The target was an SHS2 domain-containing protein from Haloferacales, and the sequence used may cover only one of its domains.

Target sequence: MTGSDLDAAAARRRLLGTHRETVMEVLACGEAVAEGFETTVGGDPATRESRVLRTDLRTVLDRAGLLEALATLLPDLVAAAGGRLRATPVAAPPYVAVTATGPVLRATLTEARLVIRIETYDVVDGAFCWRDPTPEEAVFVRLR

Starting nanobody (VHH), numbered sequentially along the chain: EVQLVESGGGLVQAGGSLRLSCVASGIDVEDSFLAWYRQPPGNERDWVATIYKQIELYADSVKGRFTVSRDNAKNTLYLQMNSLEPEDTATYYCWDIFRKIWGQGTLVTVSS

In silico complex, binder last:
């Protein structure tokens, strides 16, 4: 161990606690986008159009003000993990990106990178599926 | 104590127009994630349109004909339906996505 005591689990608890409403809003946006999906897999709304999904999800999150909200809360999550950002994050890469499975937050720290995912959609048989995840099921935090 | 009450349904000729209202209480429509669904006779509920903040989304079958909007002062969600077709016949429901609450519905019948 390098002597870094960054705590990904603390950041996850912080996001699921203090910032839970933001996670719920992200998931609600994911559900709304899924209403337009072209098929189902196992009874769940699904799409195979990953580019369209990524674009639609980004547009909806941006217009809901959630990309900015995620950028704003990122320093608090880094602090909860025991780190510190050197610059104010913006609602754009590298800090905030939108993938076809959901938004991703990233913070580059002195000895590590904190990566936070809100996994909005599952990939099943090559399709992106809305499975109505809880905040706990959707949030993943890791150190790299 | 959140309630959504739809009104404005009725009988209309094909090609006609109708505006549905969904009056909300216990929530503010300005900050709510709201949608219209419809249930044709003998069928499942189908999504029609969604409104949240600056976002409006429409099902392909209604795009260009239907418009969702809200009046925050009246705490009311609207669905303007133009160029109605018999296939639009359904009970229309207002839905709060965050709270998972349905209204009671209002029947729209579009005749030949």
């Amino acid at each position: 161990m390098t002597g870094s005591d960054l705590d990904a689990a603390a950041a996850r608890r912080r996001l699921l606690g203090t910032h839970r409403e933001t996670v719920m809003e992200v998931l609600a946006c994911g559900e709304a986008v899924a209403e337009g999906f072209e098929t189902t897999v196992g009874g769940d709304p699904a799409t195979r159009e990953s580019r369209v999904l990524r674009t639609d999800l980004r547009t909806v999150l941006d217009r809901a003000g959630l990309l900015e909200a995620l950028a704003t809360l990122l320093p608090d999550l880094v602090a909860a993990a025991g780190g510190r950002l050197r610059a104010t994050p913006v609602a754009a890469p590298p800090y905030v990106a939108v993938t076809a499975t959901g938004p991703v937050l990233r913070a580059t720290l002195t000895e590590a990178r904190l990566v936070i995912r809100i996994e909005t959609y599952d990939v099943v048989d090559g399709a992106f599926c809305w499975r109505d995840p809880t905040p706990e099921e959707a949030v993943f935090v890791r150190l790299r | 104590e959140v309630q959504l009450v739809e009104s404005g349904g009725g009988l209309v000729q094909a090609g006609g127009s109708l505006r549905l209202s969904c009056v909300a209480s216990g929530i503010d429509v300005e900050d709510s994630f709201l949608a219209w669904y419809r249930q044709p006779p003998g069928n499942e509920r189908d999504w029609v349109a969604t409104i949240y903040k600056q976002i409006e989304l429409y099902a392909d079958s209604v795009k260009g004909r239907f418009t969702v909007s809200r009046d925050n002062a009246k705490n009311t969600l609207y669905l303007q339906m133009n160029s109605l077709e018999p296939e639009d016949t359904a009970t229309y429901y207002c839905w709060d996505i965050f709270r998972k609450i349905w209204g009671q519905g209002t029947l729209v019948t579009v005749s030949s």

The site was mostly helical. Its centre consisted of small nonpolar target residues, including Ala28, Cys29, Ala32, Val60 and Ala64, bordered by the charged Glu25, Glu31, Glu35 and Arg63. Every structure and outcome here was computed, and none was measured.

In the starting nanobody, Phe33 of CDR1 lay against target Ala28, Cys29 and Ala32, while CDR2 covered the area around Val60 and Ala64. The binder's framework residues Tyr37 and Trp47 met target Glu35, and Ile97 and Lys100 of CDR3 met target Glu31. Each trial mutated the best design so far, called the template, and was compared with it.

## Trial 1: Y52N and K53N

The CDR2 mutations Y52N and K53N together were inferior by the score. In the template, binder Tyr52 rested on target Cys29 and Ala64, and Lys53 touched Ala64 and hydrogen-bonded to its backbone. The variant could not be placed reliably. Two short polar side chains probably covered this patch poorly, though their effects were not separated.

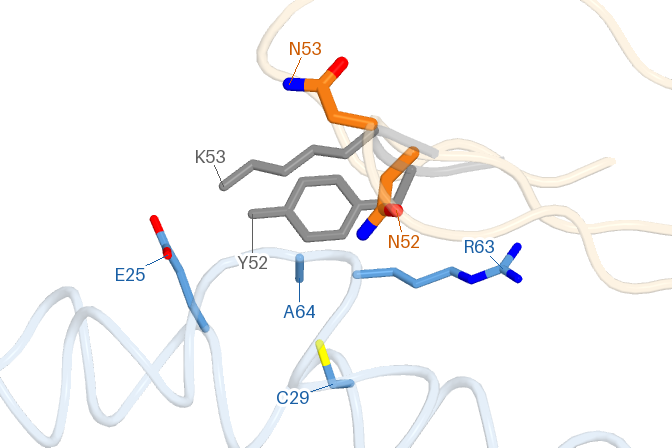
Y52N and K53N overlaid on the template's pose, with old side chains gray, new ones orange, and target Glu25, Cys29, Arg63 and Ala64 blue. Here and below, any dashes link polar atoms that lie close in one sampled model; the text goes by what most predictions agree on, which may be fewer bonds.

## Trial 2: I55L

I55L in CDR2 scored about level with the template and was not kept. Leucine retained the contacts with target Val60 and Arg63 but lost Ala64. Nearby, binder Tyr52 exchanged its contact with Cys29 for a hydrogen bond to Glu25, and Lys53 lost its bond to the Ala64 backbone. The gains and losses apparently cancelled.

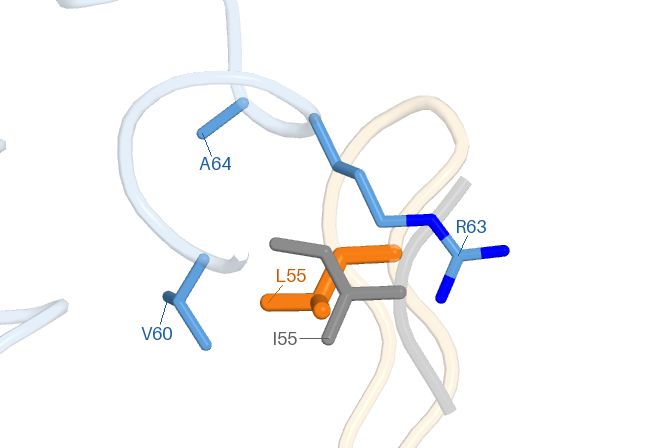
I55L beside target Val60, Arg63 and Ala64.

## Trial 3: Q54G

Q54G in CDR2 left the score essentially unchanged, so the template stayed. Glutamine and glycine both only grazed target Arg63, suggesting that the glutamine side chain contributed little.

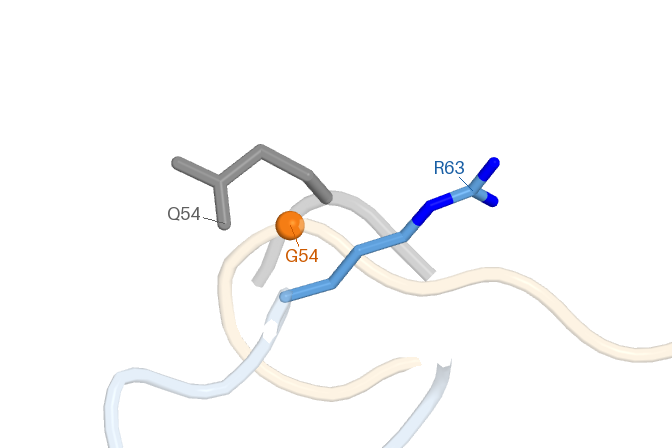
Q54G near target Arg63.

## Trial 4: T50Y

By the score, the CDR2 mutation T50Y was inferior. Binder Thr50 had been just within reach of target Ala32, and tyrosine gave no dependable model of the complex. The space there may have been too small for an aromatic ring.

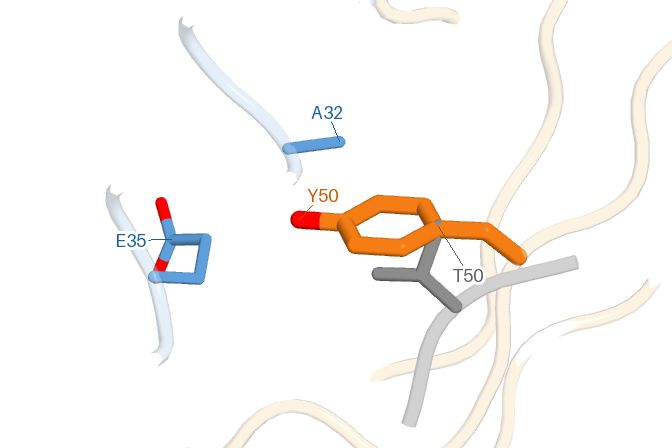
T50Y with target Ala32 and Glu35.

## Trial 5: L57F

With L57F in CDR2, the design was comparable by the score, and leucine was retained. Phenylalanine kept the contact with target Ala32 and also reached Val60, while binder Tyr52 gained a hydrogen bond to target Glu25. These extra contacts brought no evident benefit.

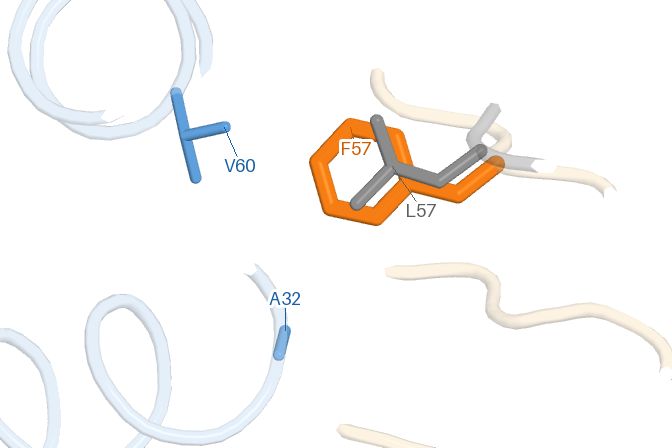
L57F next to target Ala32 and Val60.

## Trial 6: Q54D and F98Y

Combining Q54D in CDR2 with F98Y in CDR3 made no clear difference to the score, and neither was carried forward. Binder Asp54 remained as marginal to target Arg63 as the glutamine had been. Tyr98 leaned on target Met24, whereas Phe98 had only brushed Glu25, but binder Tyr52 lost its contact with Cys29, possibly offsetting that gain.

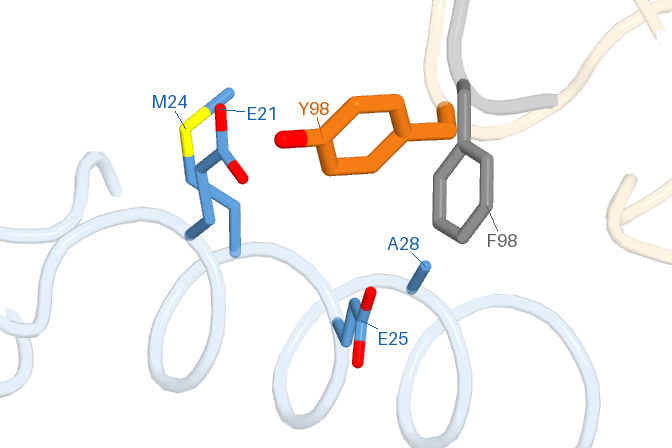
F98Y among target Glu21, Met24, Glu25 and Ala28.

## Trial 7: F33Y

F33Y in CDR1 proved inferior by the score. Binder Phe33 had covered target Ala28, Cys29 and Ala32, while the variant's position on the target was uncertain. Tyrosine adds only a hydroxyl, which may have been costly to bury against a tight, nonpolar surface.

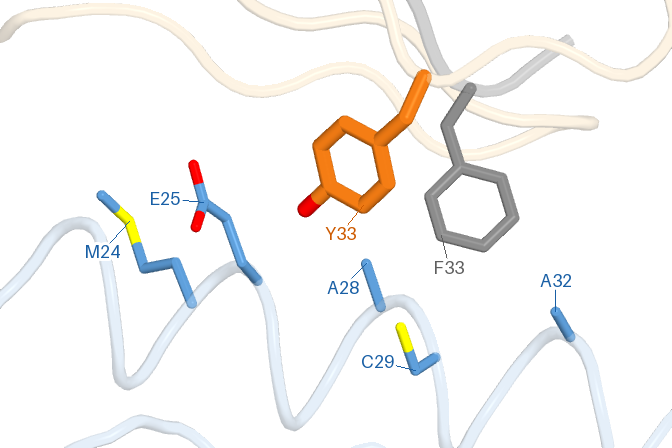
F33Y facing target Met24, Glu25, Ala28, Cys29 and Ala32.

## Trial 8: K53L

The CDR2 variant K53L was inferior to the template by the score. No convincing complex was predicted. Leucine cannot donate lysine's side-chain hydrogen bond to the target Ala64 backbone, but trial 2 had lost that bond without penalty. Removing a positive charge near target Glu25 may therefore have mattered more.

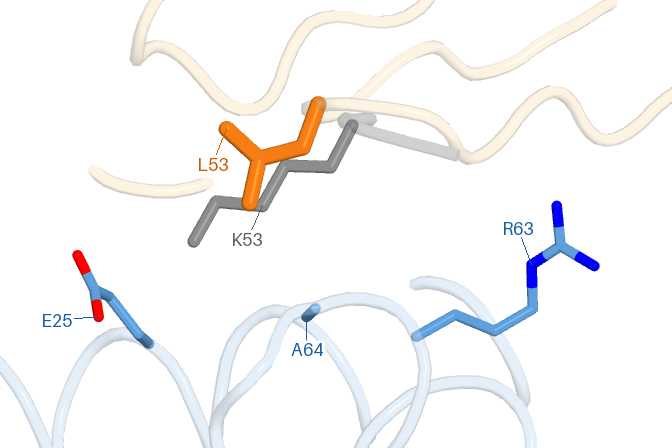
K53L near target Glu25, Arg63 and Ala64.

## Trial 9: F33V and F98L

F33V in CDR1 and F98L in CDR3 together were superior by the score, and this variant became the template. Binder Val33 touched only target Ala28, giving up Cys29 and Ala32. Leu98 settled against target Met24, replacing the faint contact of Phe98 with Glu25, and binder Lys53 lost its hydrogen bond to Ala64. Smaller aliphatic side chains may have fitted the helix more comfortably than two rings, but neither mutation was tested alone.

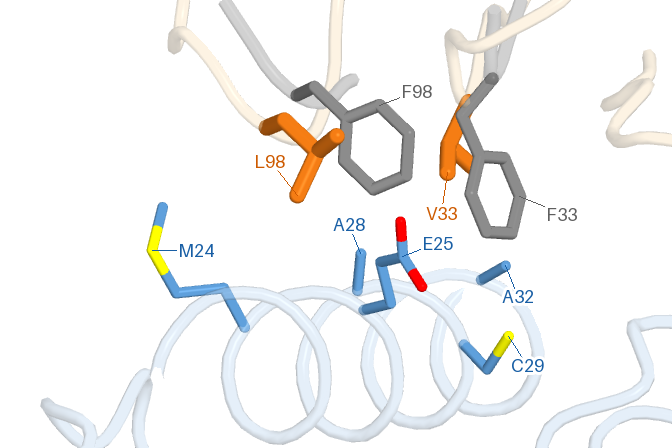
F33V and F98L along target Met24, Glu25, Ala28, Cys29 and Ala32.

## Trial 10: K53R and I55L

Pairing K53R with I55L in CDR2 gave a design far inferior by the score. In the template, binder Lys53 lay on target Ala64, and Ile55 on Val60, Arg63 and Ala64. The variant had no trustworthy placement, so contacts could not explain why two conservative mutations cost so much.

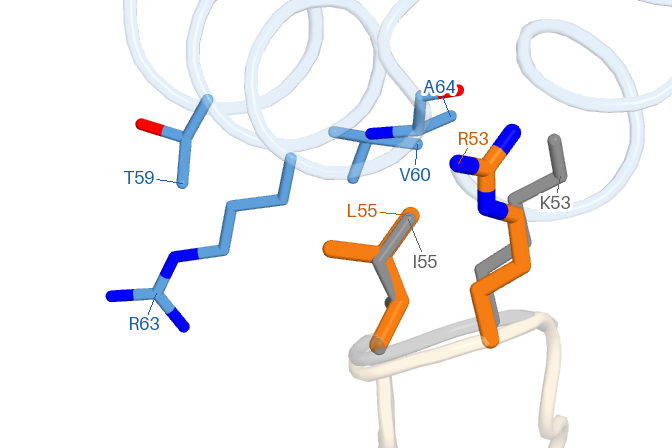
K53R and I55L overlaid on the template's pose, with target Thr59, Val60, Arg63 and Ala64.

## Trial 11: Y52F, Q54E and I55L

The CDR2 triple mutation Y52F, Q54E and I55L was superior by the score, and all three entered the template. Binder Phe52 kept tyrosine's contacts with target Cys29 and Ala64 and added Glu25 and Leu66. Glu54 made a backbone hydrogen bond with target Arg63, which Gln54 had scarcely reached. Leu55 kept Val60 and Arg63 but lost Ala64. Elsewhere, binder Thr50 gained packing against target Ala32, and Ile97 came away from Glu31.

Removing the hydroxyl at position 52 plausibly let the ring sit better in its mostly nonpolar surroundings, although the gain could not be assigned to one mutation.

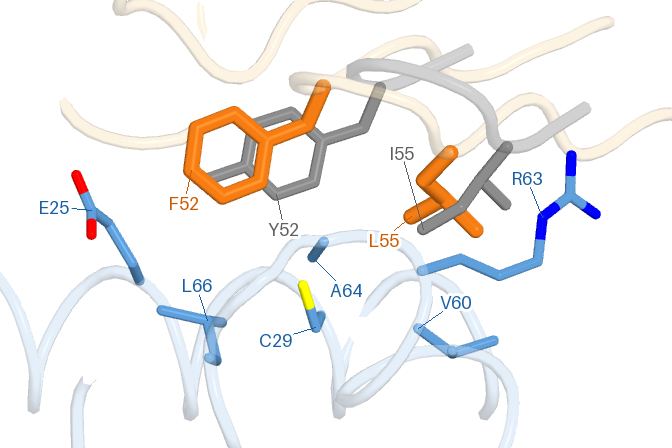
Y52F and I55L with target Glu25, Cys29, Val60, Arg63, Ala64 and Leu66.

## Trial 12: K53R

On its own, K53R was superior by the score and was carried forward. Binder Lys53 had simply rested on target Ala64. Arginine kept that contact, hydrogen-bonded to the Ala64 backbone and formed a salt bridge with Glu25, probably because its broad guanidinium group can serve two acceptors at once. This design differed from that of trial 10 only by Y52F and Q54E, so the value of arginine appeared to depend on its neighbours.

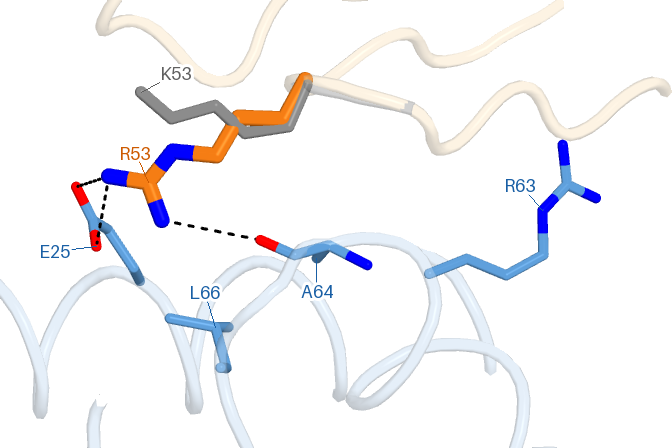
K53R amid target Glu25, Arg63, Ala64 and Leu66.

## Trial 13: I97S

By the score, I97S in CDR3 was far superior, and it joined the template. Binder Ile97 had pressed against target Ala28, whereas serine made only glancing contact with Ala28 and Glu31. Framework Tyr37 gained packing against target Glu35. Removing a bulky branched side chain may have let the nanobody seat better, though the contacts hardly explained the size of the gain.

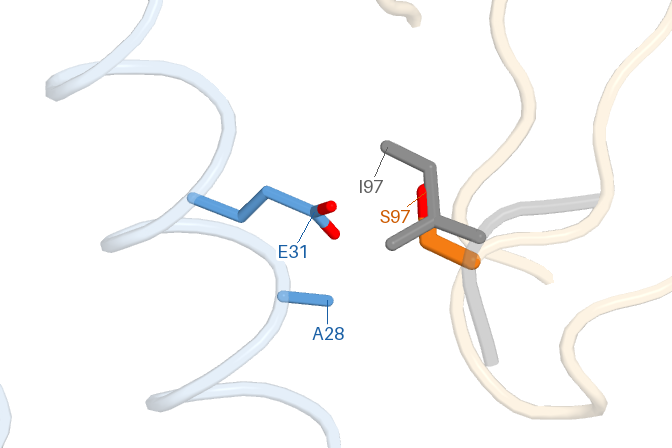
I97S beside target Ala28 and Glu31.

## Trial 14: F52I

F52I in CDR2 came out inferior by the score. Of the ring's contacts with target Glu25, Cys29, Ala64 and Leu66, isoleucine kept only Cys29. Binder Thr50 and Leu57 both lost target Ala32, and Arg53 lost its bond to the Ala64 backbone. New packing of Arg53 against target Leu66 and a hydrogen bond from Ser97 to target Glu31 did not compensate. The ring seemed to anchor the surrounding loop.

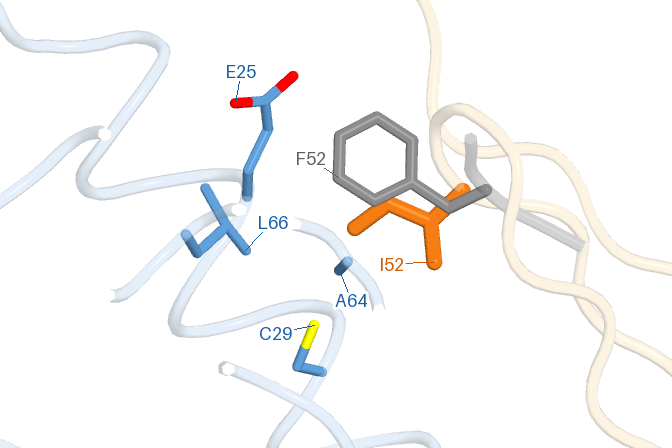
F52I with target Glu25, Cys29, Ala64 and Leu66.

## Trial 15: E54D and L55Y

Together, E54D and L55Y in CDR2 were far inferior by the score. In this template, binder Glu54 only skimmed target Arg63, and Leu55 lay on Val60 and Ala64. Asp54 packed against Arg63 and formed backbone hydrogen bonds with it, while Tyr55 added Cys29. Binder Arg53, Leu57 and Ser97 gained contacts with target Ala64, Val33 and Glu31, respectively, but Phe52 lost Leu66. Tyrosine may have crowded the Phe52 ring, yet the contacts, mostly gains, did not account for so large a drop.

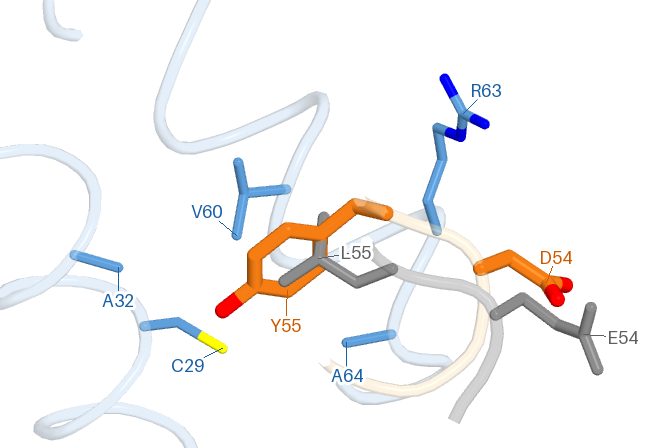
E54D and L55Y near target Cys29, Ala32, Val60, Arg63 and Ala64.

## The final design

The best design came from trial 13 and carried F33V, Y52F, K53R, Q54E, I55L, I97S and F98L. It was far superior to the start by the score, and its interface was predicted with confidence.

Final sequence: EVQLVESGGGLVQAGGSLRLSCVASGIDVEDSVLAWYRQPPGNERDWVATIFRELELYADSVKGRFTVSRDNAKNTLYLQMNSLEPEDTATYYCWDSLRKIWGQGTLVTVSS

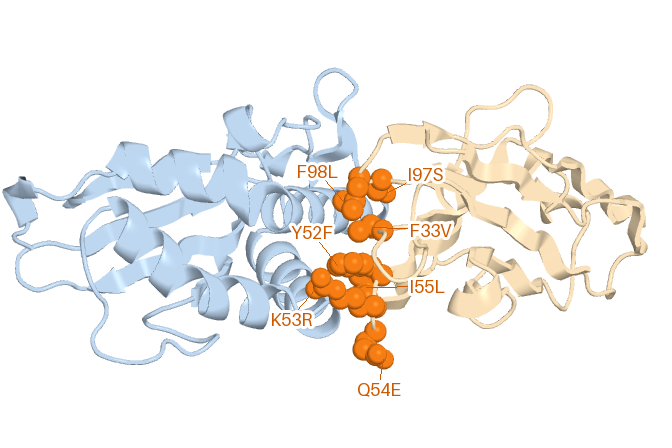
The final complex, with the target pale blue, the binder pale orange and the side chains that differ from the start as orange spheres.

The predictions favored a binder whose CDR2 covered the target's nonpolar centre. That meant phenylalanine at 52 against Cys29, Ala64 and Leu66, medium-sized hydrophobic residues at 55 and 57 over Val60, and a small residue at 50 beside Ala32. With Phe52 and Glu54 present, they favored arginine at 53, linking target Glu25 to the Ala64 backbone. Along the helix from target Met24 to Glu31, they preferred compact binder side chains: Ser97, and Val33 paired with Leu98. At the acidic edge, binder Tyr37 and Trp47 held target Glu35, and Lys100 formed salt bridges with Glu31 and Asp132, though these positions were never varied.

The predictions disfavored tyrosine at binder position 33 or 50, loss of the ring at 52, leucine at 53, and the pairing of Asp54 with Tyr55. Additional contacts alone were a poor guide to a better predicted design.